# Side-chain changes in a minibinder for a bifunctional adenosylcobalamin biosynthesis protein

The starting design was a 67-residue minibinder that rested mainly through its third helix on a gammaproteobacterial bifunctional adenosylcobalamin biosynthesis protein. All structures and effects described here are predictions from a model, untested by experiment.

Target sequence: MKHLVLGGVRSGKSAFAQQQVAQSGDPVCYIATSQIKDEEMAARVLAHQQNRPSDWQLIEEPIALASSLASLNKSGQSVIVECITLWLTNLLCLEDEERFEQETTAFLRAVAAFQGELVIVSSEVGLGIMPINVMARRFADEAGVLNQKLAKLTDRVTLVAAGLAMPLKSSL

Starting binder sequence: GRSRRERREIRRELRAAFREARRLFREYGVDLPAPLRDEDEFVERFVDHPLEAIAFLVFIRVYYLDN

Predicted structure:
């Protein structure tokens, strides 16, 4: 089952997503997309990552997300990707439109082809959190489009708000 | 090369982004991370890398506020 988990400020989306992927009973692989840019960020990322079970495999992949997901297909592992929001910022910072298109297209194909349990975490990006400018608008537009495409490809879509799960798309 | 006009506009946009991020942290009562404590340092860090400023602010949102 493929599950898109959305959430905003103080939502609890990460804890919910981790709980969902753990329910499969399979070995879990955690794909982390953050890039560490300074020591304070490293400490915060580490603290966040220590909340996951220690027996989960960790793959740190800020760019080639589709290749990482494809390599785990049919492995018997359940996969959690955290998060596609940061992944998009990594791609935009490459300033390579061809690579951006290649990686986003490949990821959607890898999600569609994946056999097993897959949980994808995304932030609900609100326009009121960042000033409207050309750079922030491009990011917000691409994040919105990707979330819509992922919602079509996944079997379940959940919005987590205030620690509560609201199903937006349910496969029964 | 960016022109003087382009750099001045980028600085203005970076100041606006910084101030909005600080407002959000204050609204939620979260301690400011070091890069959000000094506006001029933030602007000078990112004026030549404005996309990195957006990526950085999204990171701060995700790890300090959204979780």
């Amino acid at each position: 089952m493929k599950h898109l988990v959305l959430g905003g400020v103080r939502s609890g989306k990460s804890a919910f997503a981790q709980q969902q992927v753990a329910q499969s009973g399979d070995p879990v692989c955690y794909i982390a997309t953050s890039q560490i840019k300074d020591e304070e960020m490293a400490a915060r990322v580490l603290a966040h990552q220590q909340n996951r079970p220690s027996d989960w495999q960790l793959i740190e992949e800020p760019i080639a997300l589709a290749s990482s997901l494809a390599s785990l297909n049919k492995s018997g592992q359940s996969v959690i990707v955290e998060c596609i929001t940061l992944w998009l910022t990594n791609l935009l910072c490459l300033e390579d439109e061809e690579r951006f298109e290649q990686e986003t297209t490949a990821f959607l194909r890898a999600v569609a082809a994946f056999q097993g349990e897959l949980v994808i975490v995304s932030s609900e990006v609100g326009l009121g959190i960042m000033p409207i400018n050309v750079m922030a608008r491009r990011f917000a537009d691409e994040a919105g489009v990707l979330n819509q495409k992922l919602a079509k490809l996944t079997d379940r879509v959940t919005l987590v708000a205030a620690g509560l799960a609201m199903p937006l798309k349910s496969s029964l | 090369g960016r022109s003087r006009r382009e750099r001045r506009e980028i600085r203005r946009e970076l100041r606006a982004a910084f101030r909005e991020a600080r407002r959000l942290f204050r609204e939620y009562g979260v301690d400011l991370p070091a890069p959000l404590r000094d506006e001029d340092e933030f602007v000078e860090r990112f004026v030549d890398h404005p996309l990195e400023a957006i990526a950085f602010l999204v990171f701060i949102r995700v790890y300090y506020l959204d979780n």

On binder helix 3, Ile54, Val58 and Phe59 covered a largely hydrophobic target surface that included Met41, Leu86, Met130 and Phe139. Beyond the helix, binder Asp66 formed a salt bridge with target Lys13. Helix 1 ran along the target loop bearing Ile129, Pro131 and Asn133.

## Trial 1: A55I/L57W/D66V

A55I/L57W/D66V ranked lower than the start, and the model could not place it reliably. Valine could not reproduce Asp66's bonds to target Lys13 and Ser123, and the two enlarged side chains may have crowded the interface, but no single cause was isolated.

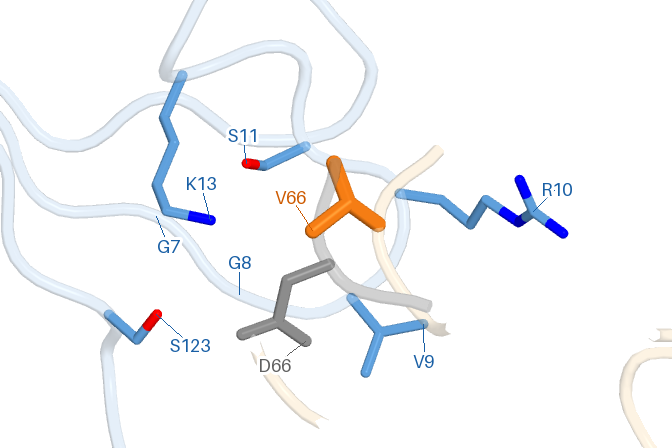
D66V, overlaid on the earlier pose near target Lys13 and Ser123, with the old side chain gray, the new one orange and target residues blue. Dashes in these pictures mark polar contacts in a single prediction; the text follows the consensus of the predictions, so the two can differ.

## Trial 2: Y28H/A55Q

Y28H/A55Q gave a predicted gain and was carried forward. Binder Ala55 had only grazed target Thr89 and Cys93; glutamine lay against both and hydrogen-bonded to Gln35, Lys37 and Asn90. Binder His28 kept target Val9 but lost Arg10, so the glutamine's polar reach seemed the likelier, though unproven, explanation.

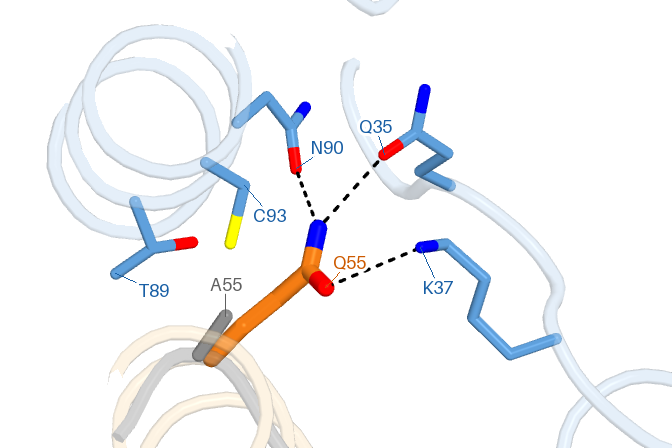
A55Q among target Gln35, Lys37 and Asn90.

## Trial 3: A21V/R45K/F59L

A21V/R45K/F59L ranked level with the best design so far and was not kept. Binder Val21 lost target Ile129, Lys45 preserved the salt bridge to target Asp38, and Leu59 traded target Val45 for Leu86. Conserving charge and hydrophobicity may have limited the effect.

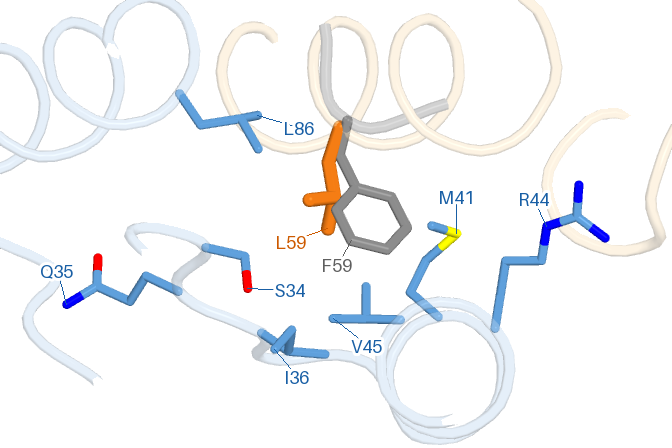
F59L beside target Met41, Val45 and Leu86.

## Trial 4: H28N/P33S/F59E

Predicted affinity fell with H28N/P33S/F59E, which was discarded. Binder Asn28 added a backbone hydrogen bond to target Arg10, while Ser33 lost a marginal contact with target Glu40, and binder Tyr64 its hydrogen bond there. Glu59 put a charge against target Met41 and Leu86, plausibly a costly burial where leucine had been tolerated.

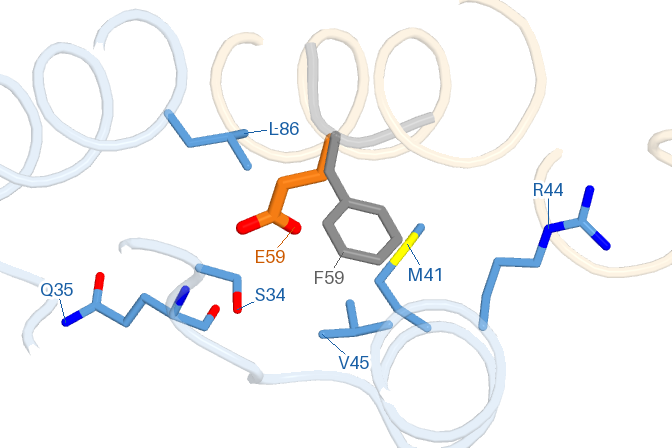
F59E beside target Met41, Val45 and Leu86.

## Trial 5: A17V/R61D

A17V/R61D left predicted binding about the same and was set aside. Binder Arg61 had hydrogen-bonded to the backbone of target Glu124; aspartate instead engaged target Lys13 and Ser123. Binder Val17 lost target Pro131, so gains and losses may have cancelled.

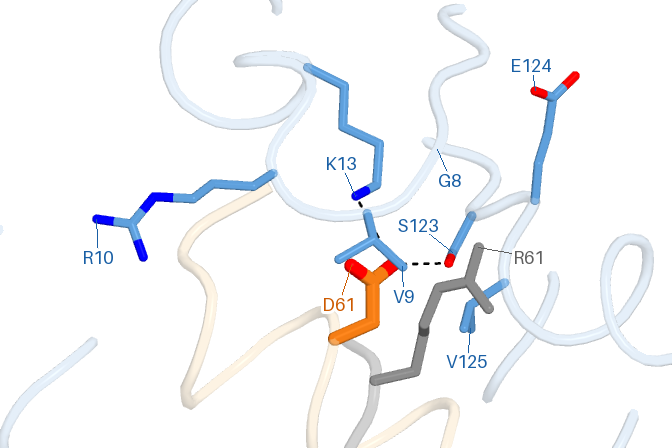
R61D near target Lys13, Ser123 and Glu124.

## Trial 6: I54L/V62T/N67Q

The ranking hardly moved with I54L/V62T/N67Q, which was not adopted. Binder Leu54 lost target Met130 and Ala136, and Thr62 lost target Cys83. Gln67's new hydrogen bonds to target Ser14 and His48 perhaps offset the thinner packing.

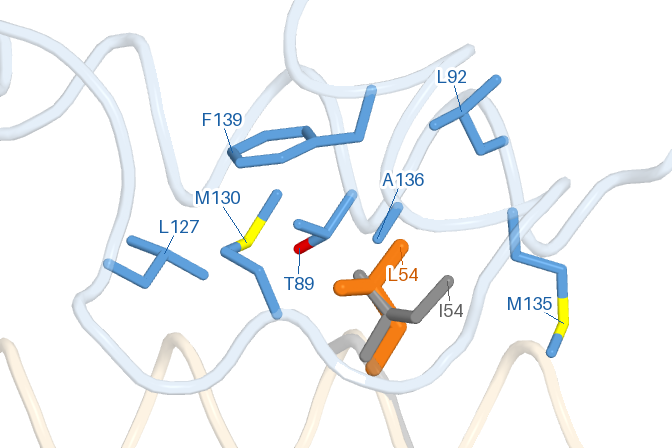
I54L among target Met130, Met135, Ala136 and Phe139.

## Trial 7: E13D

E13D alone was predicted to be neutral, and glutamate stayed. The shorter acid preserved the binder's hydrogen bond to target Asn133.

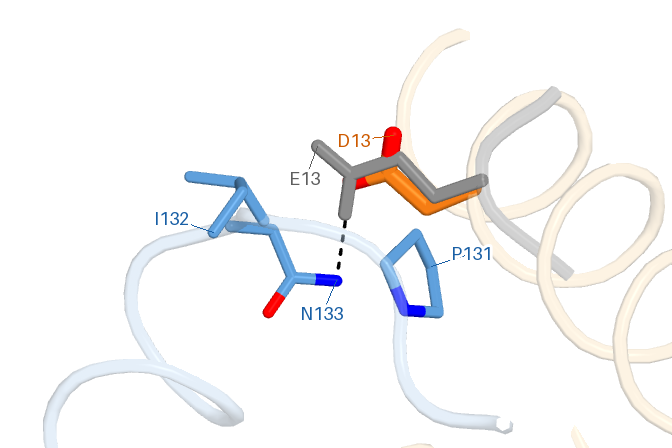
E13D beside target Pro131, Ile132 and Asn133.

## Trial 8: H28Y/R61E/N67Q

H28Y/R61E/N67Q ranked higher and became the best design so far. The restored binder Tyr28 met target Arg10, Glu61 hydrogen-bonded to target Ser123 in place of the Glu124 backbone, and Gln67 bonded to target His48. Helix 1 also gained contact with target Val134. An acid may suit the surroundings of target Lys13 better than arginine, although R61D and N67Q had each appeared in neutral combinations.

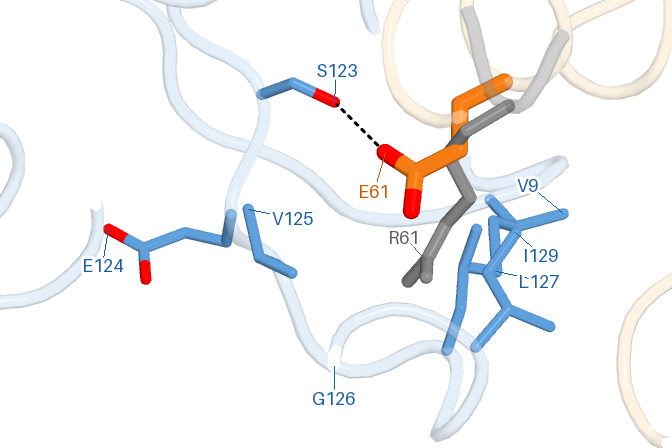
R61E near target Val9, Ser123 and Glu124.

## Trial 9: E13D/I54L

E13D/I54L brought no clear predicted gain or loss and was dropped. Binder Asp13 lacked glutamate's hydrogen bonds to the backbone of target Val134 and Met135, while Leu54 exchanged target Met135 and Ala136 for Thr89. The contacts did not explain why these losses were tolerated.

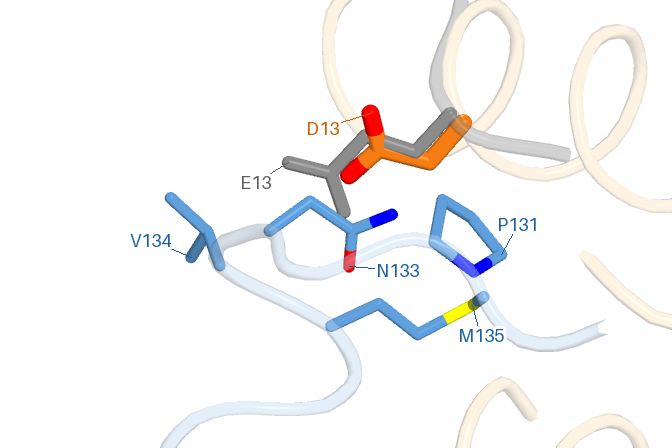
E13D beside target Asn133, Val134 and Met135.

## Trial 10: Y28W/R37H/E61F

Y28W/R37H/E61F was predicted to impair binding and was rejected. Binder Trp28 added target Val9, and His37 lost a faint contact with target Glu40. Phe61 reached target Val125 and Ile129 but gave up the Ser123 hydrogen bond, suggesting that extra hydrophobic contact was a poor substitute for a polar group here.

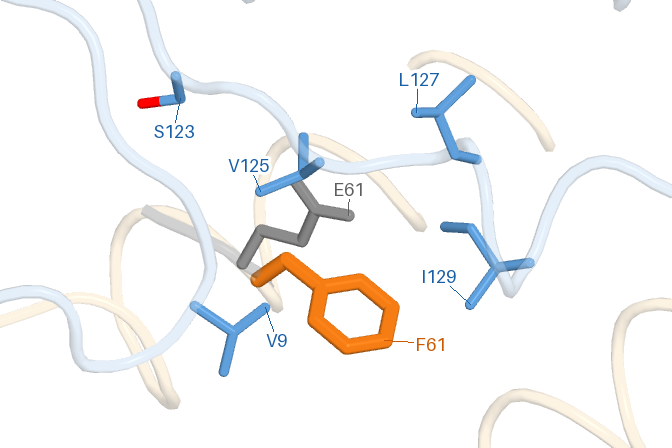
E61F among target Val9, Ser123, Val125 and Ile129.

## Trial 11: D66Y

D66Y made the design less likely to bind, by the model, so aspartate remained. Tyrosine hydrogen-bonded to target Lys13 and Ser123 but could not maintain the salt bridge to Lys13. This single change pointed to the value of the charge, although helix 1 also lost its hold on target Val134.

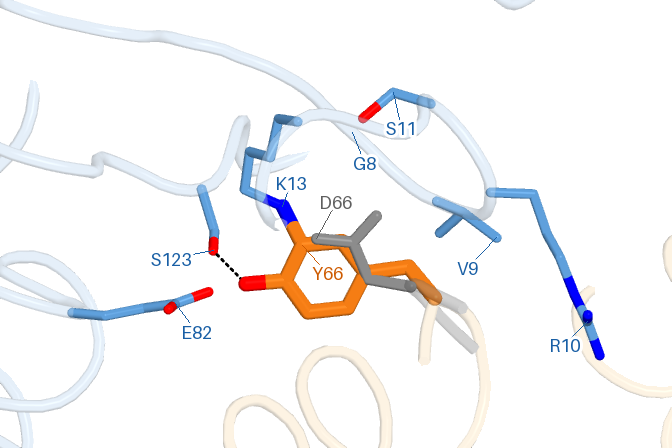
D66Y near target Val9, Lys13 and Ser123.

## Trial 12: V62E

Predicted affinity rose with V62E, which was carried forward. Binder Val62 had simply rested on target Cys83; glutamate kept that contact, adding a salt bridge to Lys13 and a hydrogen bond to Ser123. These bonds apparently outweighed repulsion from nearby target Glu82.

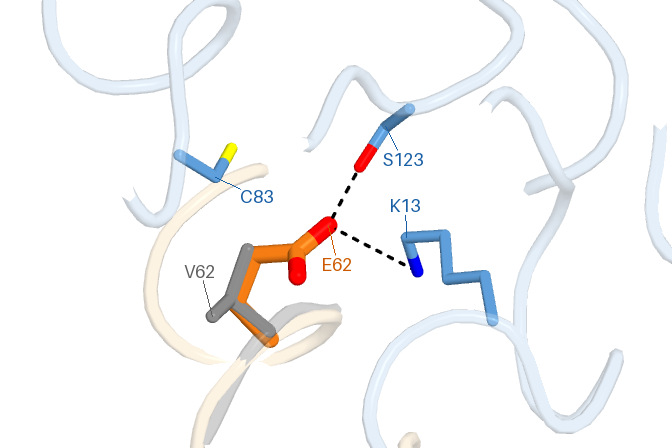
V62E with target Lys13, Cys83 and Ser123.

## Trial 13: Q55R/I60V/D66G

Q55R/I60V/D66G produced a predicted loss and was discarded. Binder Arg55 lost the hydrogen bonds to target Lys37 and Asn90 and placed a positive charge near that lysine. Val60 scarcely reached target Ile129, and Gly66 forfeited a salt bridge to target Lys13. The two polar disruptions were plausible causes but were not separated.

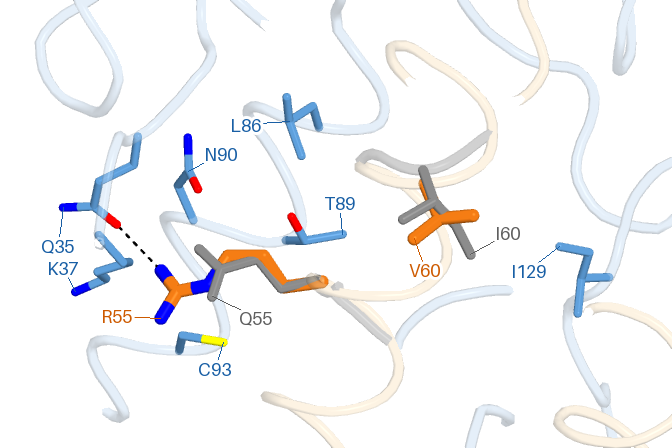
Q55R and I60V with target Gln35, Lys37, Asn90 and Ile129.

## Trial 14: E13D

E13D, now tried alongside Glu62, again left the ranking essentially unchanged and was not kept. Binder Asp13 held both hydrogen bonds to the backbone of target Val134 and Met135 and added one to Asn133, suggesting that either acid could serve this loop.

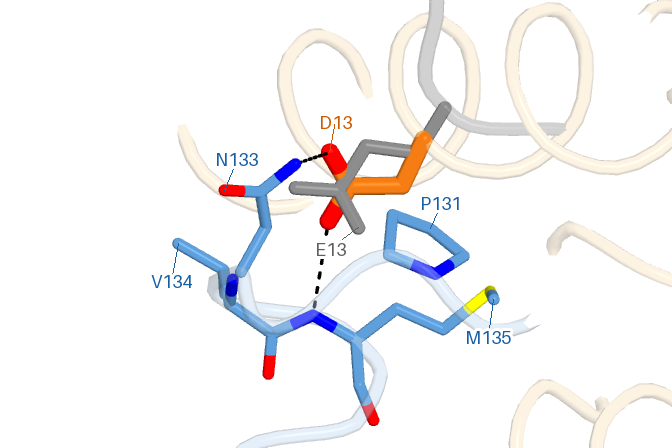
E13D with target Pro131, Asn133, Val134 and Met135.

## Trial 15: Y28L/L51F

Y28L/L51F roughly matched the best design so far without replacing it. Binder Leu28 still lay against target Arg10, while Phe51 kept target Leu92 and exchanged Glu95 for Cys93 and Arg138. Both positions seemed to accept another bulky hydrophobic side chain.

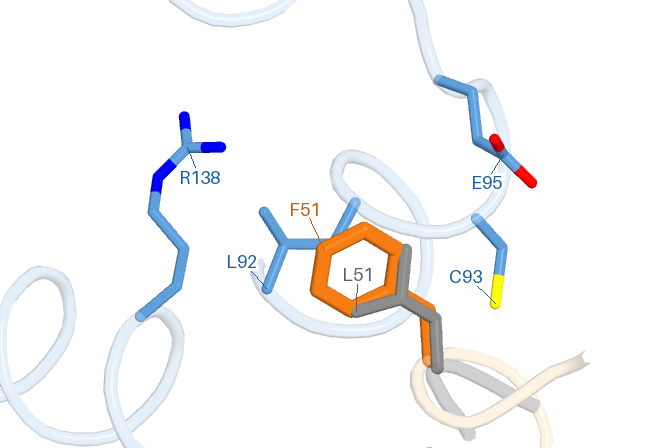
L51F among target Leu92, Cys93, Glu95 and Arg138.

## Trial 16: A17Y/A34R/E52V

A17Y/A34R/E52V caused a large predicted loss and was rejected. Binder Ala17 had met only target Pro131; tyrosine also reached Met130, Asn133 and Met135. Binder Arg34 retained the backbone hydrogen bond to target Glu40, and Val52 lost a slight contact with target Lys37. Crowding at the loop or the more positive charge may have mattered, but the contacts did not account for so steep a fall.

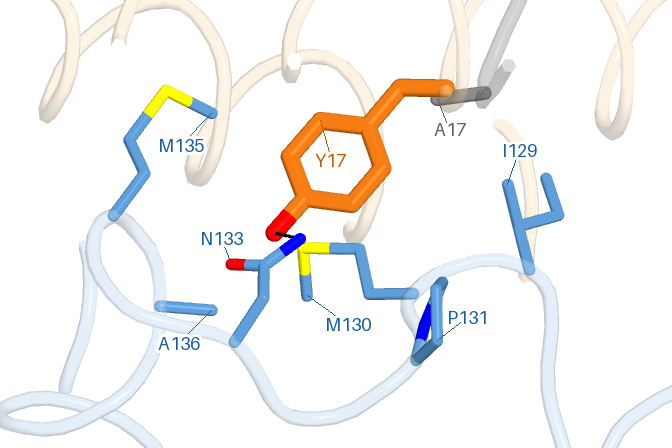
A17Y beside target Met130, Pro131, Asn133 and Met135.

## Trial 17: R37K/Y64N

R37K/Y64N ranked lower and was not retained. Binder Lys37 lost a glancing contact with target Glu40. Asn64 still touched target Arg44, but neighbouring binder Tyr63 lost its backbone hydrogen bond to that arginine, which the Tyr64 ring may have helped position.

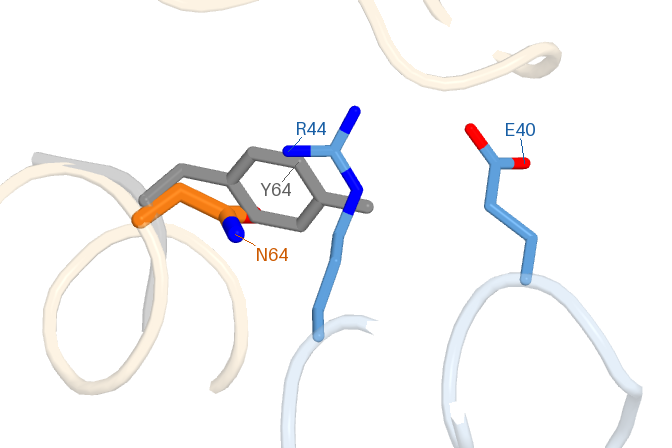
Y64N near target Glu40 and Arg44.

## Trial 18: I60V

Predicted affinity held about steady with I60V, and isoleucine stayed. The shorter binder side chain no longer reached target Ile129, implying that this contact contributed little.

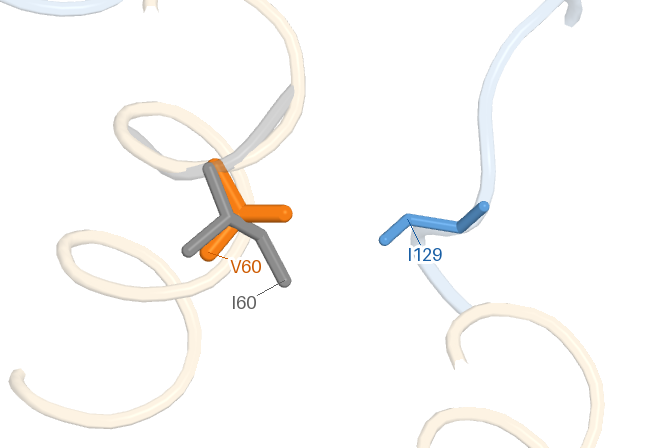
I60V with target Ile129.

## The design with A55Q/R61E/V62E/N67Q

The best design overall came from trial 12. It ranked far higher than the start, and its interface was predicted with confidence.

Final binder sequence: GRSRRERREIRRELRAAFREARRLFREYGVDLPAPLRDEDEFVERFVDHPLEAIQFLVFIEEYYLDQ

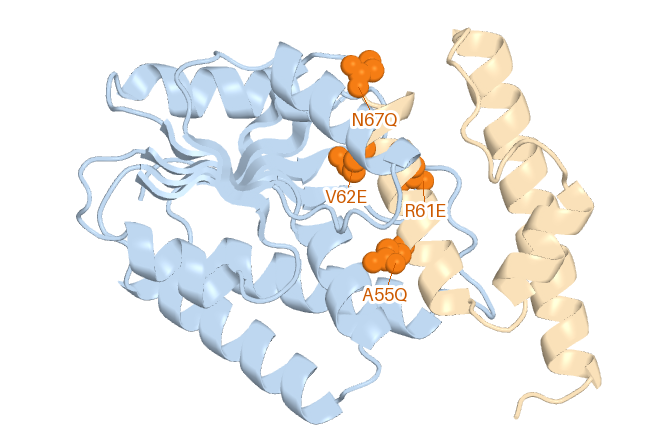
The final complex, with the target pale blue, the binder pale orange and side chains that differ from the start as orange spheres.

For this target, the predictions favored a hydrophobic helix face with well-placed polar partners. Binder Ile54, Leu57, Val58 and Phe59 covered the target surface around Met41, Leu86, Met130 and Phe139, with Tyr63 and Tyr64 beside target Arg44. Neutral Gln55 suited target Gln35, Lys37 and Asn90. The clearest support, from single changes, was for acids at binder positions 62 and 66, both paired with target Lys13. Glu61, which ended up bonded to the backbone of target Ile129 and Met130, was favored only in combination, as was Gln67. Either acid served at binder position 13, and similar hydrophobic residues were tolerated at 51, 54, 59 and 60.

The predictions disfavored removing the charge from binder position 66. Less certainly, because these changes came in groups, they argued against an acid at 59, arginine at 55, an aromatic ring at 61, loss of the ring at 64 and, most strongly, the combination A17Y/A34R/E52V.